# A nanobody at the surface of MLP-like protein 31

The starting design was a nanobody (VHH) of 122 residues, set against a site of strands, loops and helix on MLP-like protein 31 from Malvaceae. Nothing was assayed: all structures and effects on binding were computed.

Target sequence: MAQIRKMERQVVIESPADKFYDAFRTKARWIPKMSNGIMTDGKLVQGDWNTVGAIRLWSYVSQGKTEMVKELYESVDDKNKKMVFKMVEGQVLSYYKSWRTVFNIMPFGQGSLVKWSMEFEKQNDDIPDPVEYADFLVTLAKNIDAYLLNV

Starting nanobody: QVQLVETGGGLVQAGGSLRLSCAASGNIFRIYSMGWYRQAPGKQRELVAAIIESGRTIYADSVQGRFTISRDNAKNAVYLQMNSLTPEDTAVYFCNALVLTSSPSPIIYDYWGQGTQVTVSS

Folding the sequences together gives this model.
């Protein structure tokens, strides 16, 4: 029986919401450059970089090891600055039957608030919650923010 | 490896003030942000105020002008001065920090305190 679980992280950042959103919306191919080394490569496997239906192959560092994931750009809502990414292949799927990462950003005070939601099915009940991947997403958001503020 | 300890909660009459403190201890190389969230019964946890590594402060609209966040970098501590309190401010207040530890990973870790109750009576 499939049980979708959710985990959320919130990250306060200084960049304007539109500028930060654009890193994922039109600048996705350069996210590794903005990541301060936690993403080491990004390649287009199918489609176009910034069009729904694209499949991208990301190389990233997790717990001191390089991992890879094929990611489907599944949906976008530009009005609400929300994107959904589905993992379709990679080491993460040896632990999770399914995985979606939901990105959302909004203005908050004089900065912005990033919300990462991870929606996943575990292979079995012994699989721990994906804290390491949540920490990676928090780090990515802060690193992109730092990049946008200082370049 | 990192522990956040909140103090300063309690019961206060409307119009009163409280000062919350939160100190981070443990294996800390750099703090990228610290802040306060709150959760009232039956509601989702919400961001109240944060101070970012640059020193910039950010406030929820509902507390702007009444609450002041500050930090002491030497103590890895953050403070929330809460003035002009109303019953709507009643909640458990949680300290949050985004921290780089001395581990070999370049990962920024998300840490939370246990929470401190703030109750504002009418």

Residues are numbered sequentially along each chain, rather than by an antibody scheme, and all mutations were in the nanobody.

CDR2 and the adjoining framework covered the target's strands and loops. The nanobody's Leu47, Ala50, Ile52, Ile58 and Ala60 formed a nonpolar patch over target Val12 and Phe108, bordered by hydrogen bonds from Ser54 and Arg56. CDR3 laid Leu98, Ile107, Ile108 and Tyr109 along the target's helical stretch from Asp135 to Lys142, while its Asp110 formed a salt bridge with target Arg9.

## CDR2 and the target's strands and loops

The first design carried R56P, and its predicted binding strength was far lower than that of the running best, then the starting design. Arg56 had rested against target Gln110 and hydrogen-bonded to its backbone. With proline, no reliable pose emerged. Proline has no donor for such a bond and also restricts the backbone, so either property could have been responsible.

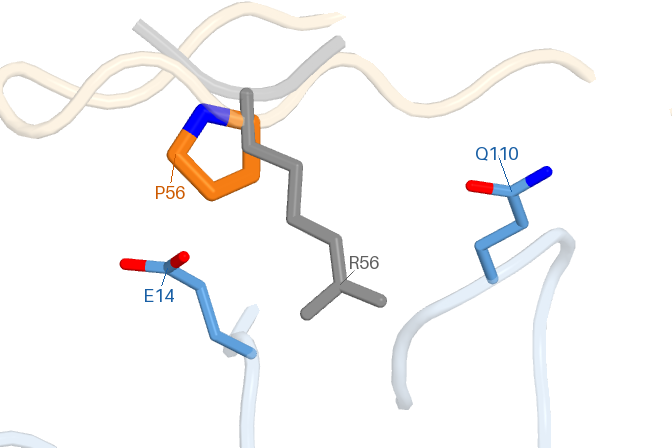
R56P near target Glu14 and Gln110, with the variant laid onto the earlier pose; in close-ups the old side chain is gray, the new one orange and the target's residues blue. In every panel, a dashed line is a polar contact in that particular model; the discussion ignores those that don't recur across predictions.

With I58V and I107V together, one would expect the nanobody to bind far more weakly than the running best. Ile58 had touched target Phe108, and Ile107, in CDR3, had lain against target Asp135, Phe136 and Thr139. The variant could not be placed with confidence. Valine is one carbon smaller than isoleucine and may have left gaps, although the two mutations could not be judged separately.

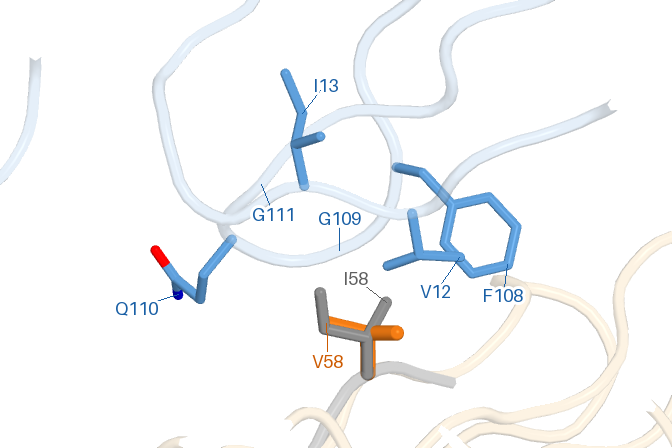
I58V beside target Val12, Ile13 and the stretch from Phe108 to Gly111.

Upon I52L and Y59S, the complex was predicted to form more readily, and this design became the running best. Leu52 met target Val12 and Glu14 as isoleucine had, and Ser59, like the tyrosine, only grazed target Phe108 and Gly109.

The differences lay elsewhere. The nanobody's Tyr32 reached target Lys142, its Tyr37 hydrogen-bonded to target Gln10, and its Ile108 touched target Asp135. Leu47 lost target Val12, and Arg56 left target Gln110 and was now paired with target Glu14. A small resettling of the interface may have helped, but neither mutation could be credited alone.

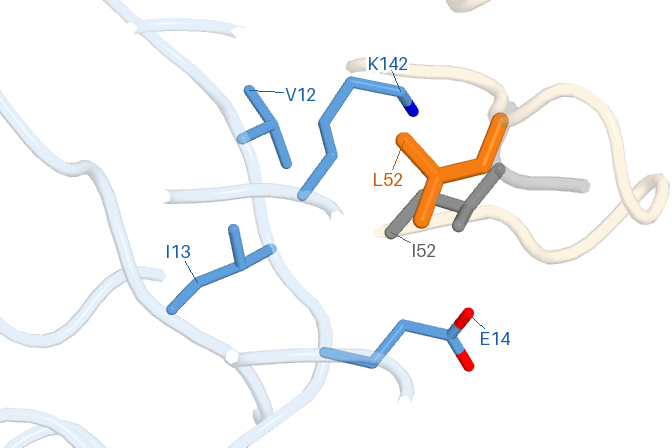
I52L with target Val12, Ile13, Glu14 and Lys142.

R56H was computed to be far worse for binding than the running best. Arginine had supplied a salt bridge to target Glu14, whereas histidine left the placement of the nanobody uncertain. Histidine is shorter and mostly uncharged at neutral pH. Taken with the proline result, this suggested that the position needed arginine's reach, charge or hydrogen-bond donors.

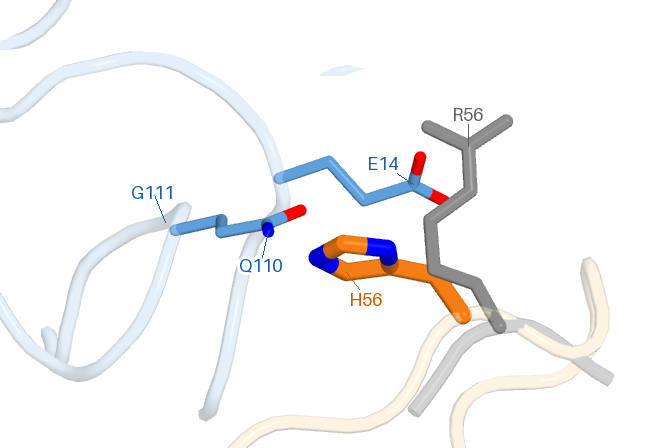
R56H near target Glu14, Gln110 and Gly111.

## The CDR loops across helix and strands

Predicted binding after Y109R was stronger, and the mutation was carried forward. In the running best, Tyr109 had leaned on target Val131. Arg109 instead formed a salt bridge with target Asp135, and matching a positive charge to this acidic part of the helix was the likely benefit.

Several earlier shifts also reversed. Leu47 returned to target Val12, Ser54 hydrogen-bonded to target Glu14, and Arg56 regained the backbone of target Gln110, while the recently acquired contacts of Tyr32, Tyr37 and Ile108 lapsed.

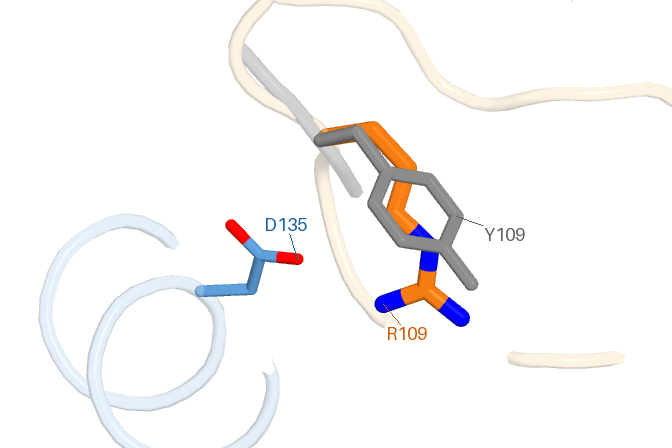
Y109R beside target Asp135, with the old binder laid onto the new pose.

For the design combining A50K and R56F, modelled binding strength seemed far lower than for the running best. Ala50 had sat against target Val12, and Arg56 had engaged both target Glu14 and Gln110. No dependable pose was found. Lysine could have forced bulk and charge into a nonpolar contact, and phenylalanine could replace none of arginine's polar bonds. Given the other mutations at position 56, R56F may have sufficed, leaving the effect of A50K unknown.

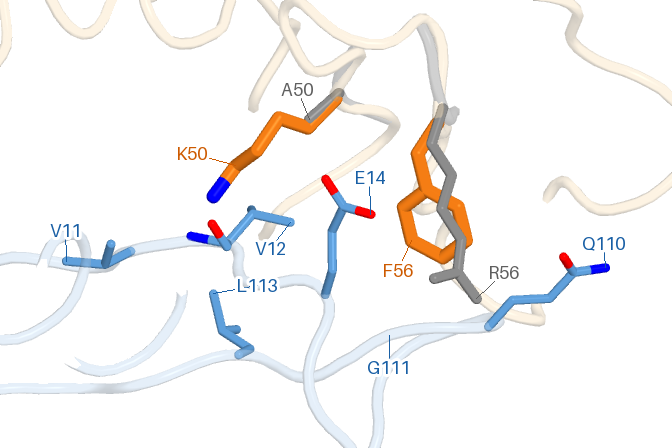
R56F and A50K with target Val11, Val12, Glu14, Gln110, Gly111 and Leu113, the variant laid onto the earlier pose.

One would expect the S54G and L98R design, compared with the running best, to hold the target far less tightly. Ser54 had bonded to target Glu14, and Leu98 had touched target Val138. In the variant the nanobody adopted a different pose. Gly54 had no consistent partner, while Arg98 lay against target Gln91 and Tyr95 and hydrogen-bonded to target Ser94 and the Gln91 backbone. Arginine may have been ill suited to the nonpolar spot beside Val138, though glycine could also have loosened CDR2.

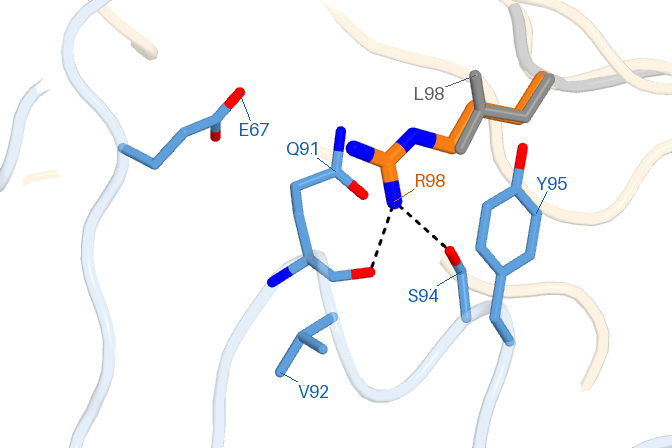
L98R with target Glu67, Gln91, Val92, Ser94 and Tyr95, the old binder laid onto the new pose.

With Y32H and I58L, the modelled complex formed more readily, giving a new running best. In CDR1, Tyr32 had only brushed target Lys142, whereas His32 settled against it. Leu58 kept isoleucine's contact with target Phe108 but exchanged target Val12 for Gln110 and Gly111. Leucine branches farther from the backbone, which may have suited this loop, but the gain belonged to the pair.

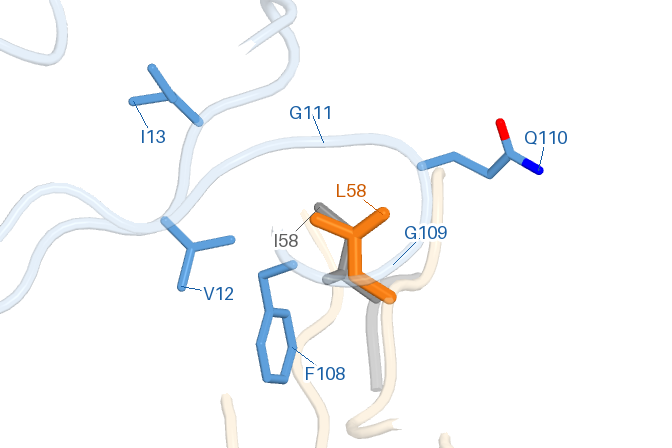
I58L beside target Val12, Ile13 and the stretch from Phe108 to Gly111.

## CDR3 along the helix

P106T was computed to be roughly equivalent to the running best and was not retained. Proline and threonine both made only glancing contact with target Ile38 and Thr139. This peripheral position apparently did not depend on proline's rigidity.

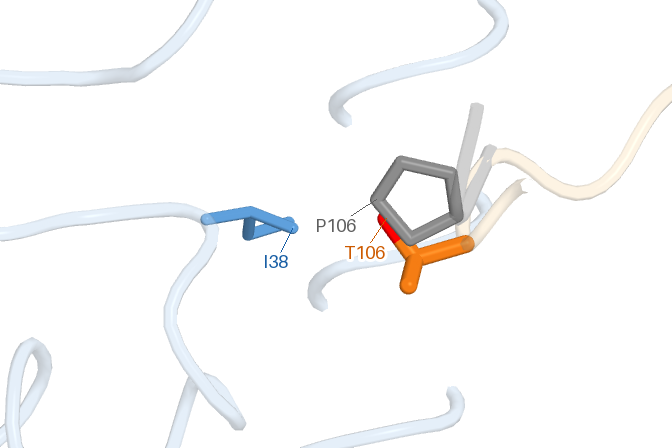
P106T near target Ile38.

Binding after I108L was predicted to be about the same, and isoleucine stayed. Leu108 preserved the backbone hydrogen bond to target Thr139 and the contacts with target Thr139 and Lys142, but no longer reached target Val138. Elsewhere, the nanobody's Leu98 gained target Lys142 and its Leu47 lost target Leu113. A nonpolar side chain of equal size seemed to serve equally well.

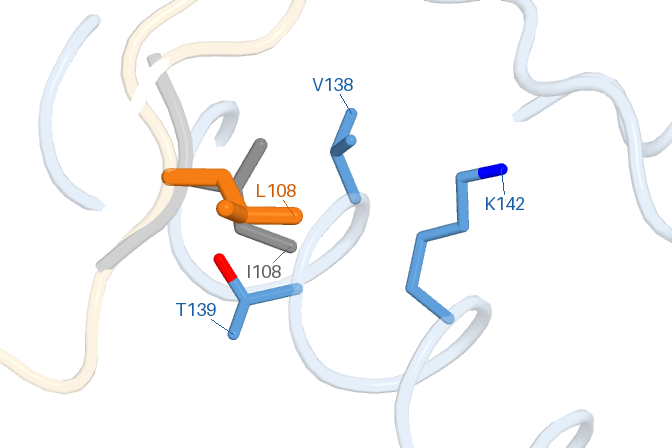
I108L against target Val138, Thr139 and Lys142.

Predicted binding strength for V99I seemed level with the running best, which stood unchanged. Neither valine nor isoleucine touched the target consistently, so the extra carbon probably had nothing to grip. A hydrogen bond from the nanobody's Tyr37 to target Gln10 reappeared without evident benefit.

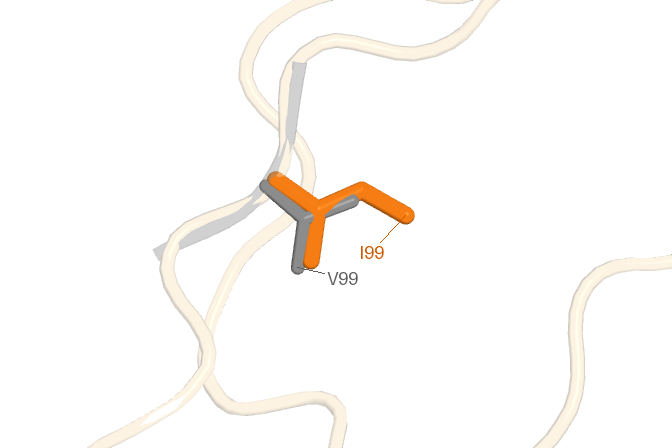
V99I, with no target residue close enough to be drawn.

## CDR2 opposite target Glu14

One would expect the S54K variant to bind about as tightly as the running best, and it was set aside. Serine's hydrogen bond to target Glu14 disappeared, and lysine found no lasting partner despite its complementary charge. Placing a base near an acid did not guarantee a salt bridge.

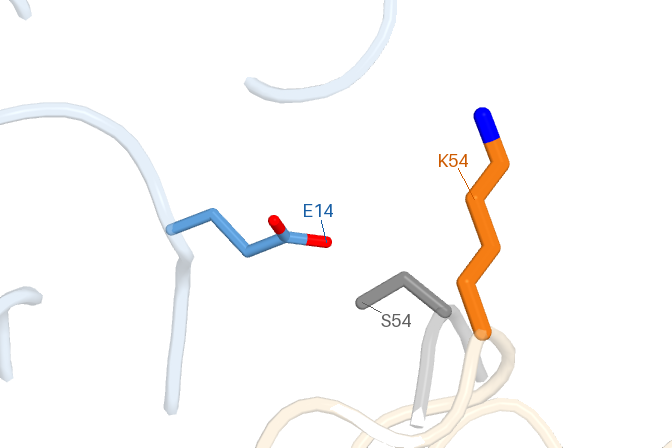
S54K near target Glu14.

Upon S54M, the complex was predicted to form about as readily, so serine again remained. Methionine likewise gave up the bond to target Glu14 without making a stable contact. That bond therefore appeared dispensable, which made L98R the likelier culprit in the earlier design with S54G, although glycine was never tested alone.

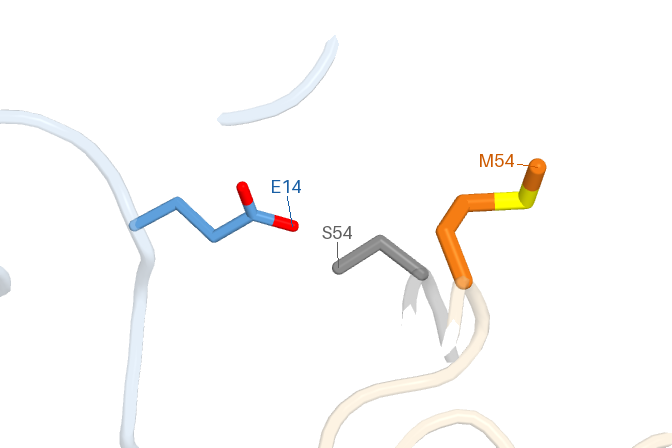
S54M near target Glu14.

## CDR3 between helix and strand

I108R was computed to be far worse for binding than the running best. Ile108 had fitted against target Val138, Thr139 and Lys142, with its backbone bonded to Thr139. The arginine variant yielded no trustworthy pose. Since leucine had been tolerated, the probable difficulty was a longer, positive side chain on a partly nonpolar surface beside the like-charged Lys142.

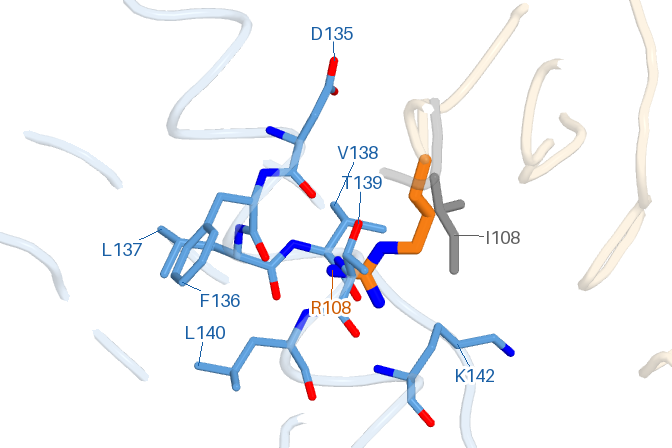
I108R beside the target stretch from Asp135 to Leu140 and Lys142, with the variant laid onto the earlier pose.

Predicted binding after D110S was stronger, and this design became the running best. Serine stayed in contact with target Arg9 but gave up aspartate's salt bridge, while the nanobody's Arg109 drew closer against target Asp135. The contacts did not fully explain the gain. One possibility was that Asp110 had been repelled by target Asp135 or had competed for Arg109.

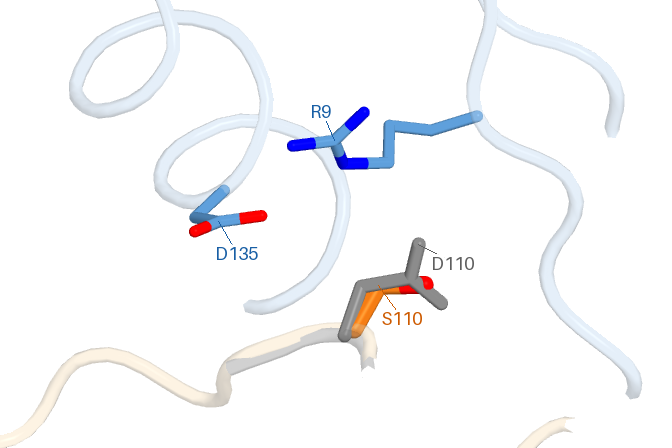
D110S with target Arg9 and Asp135.

## CDR2 at the loop after target Phe108

Modelled binding strength for L58H seemed lower than for the running best, and leucine was kept. Leu58 had lain against target Phe108, Gln110 and Gly111. Histidine touched target Val12, Phe108 and Gln110 and hydrogen-bonded to the backbones of Gln110 and Gly111. However, the nanobody's Arg56 lost its hold on target Gln110, and its Ile108 lost target Val138. The new bonds apparently did not repay the displaced contacts and the added polarity beside Phe108.

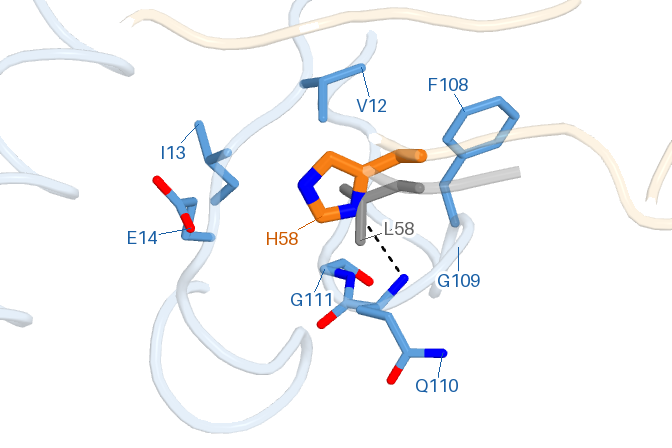
L58H beside the target stretches from Val12 to Glu14 and from Phe108 to Gly111.

## The interface as a whole

The best design overall carried Y32H, I52L, I58L, Y59S, Y109R and D110S. It was predicted to bind far better than the starting design, with a confidently modelled interface.

Final nanobody: QVQLVETGGGLVQAGGSLRLSCAASGNIFRIHSMGWYRQAPGKQRELVAAILESGRTLSADSVQGRFTISRDNAKNAVYLQMNSLTPEDTAVYFCNALVLTSSPSPIIRSYWGQGTQVTVSS

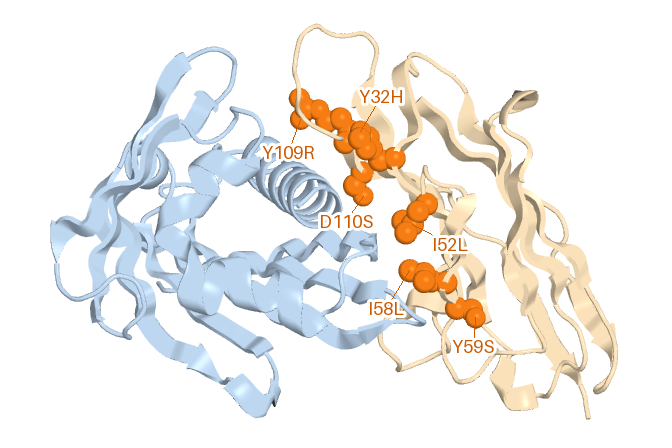
The final complex, with the target pale blue, the binder pale orange and the side chains that differ from the start as orange spheres.

The predictions favored nonpolar cover for target Val12 and Phe108, provided by the nanobody's Leu47, Ala50, Leu52, Leu58 and Ala60. Along the helix they favored aliphatic side chains: Leu98 against target Val138, Ile107 against target Phe136 and Thr139, and isoleucine or leucine at nanobody position 108, with its backbone bonded to Thr139.

Positive charge was favored where it reached an acid. The nanobody's Arg56 linked target Glu14 and the Gln110 backbone, and its Arg109 ended up paired with target Glu132 and Asp135. At nanobody position 110, neutral serine was preferred to aspartate, while positions 54, 99 and 106 tolerated the single mutations tried.

The predictions argued against replacing the nanobody's Arg56, or placing arginine at its position 108 or histidine at 58. Less certainly, because these mutations came in pairs, they discouraged long basic side chains at 50 and 98 and smaller side chains at 58 and 107.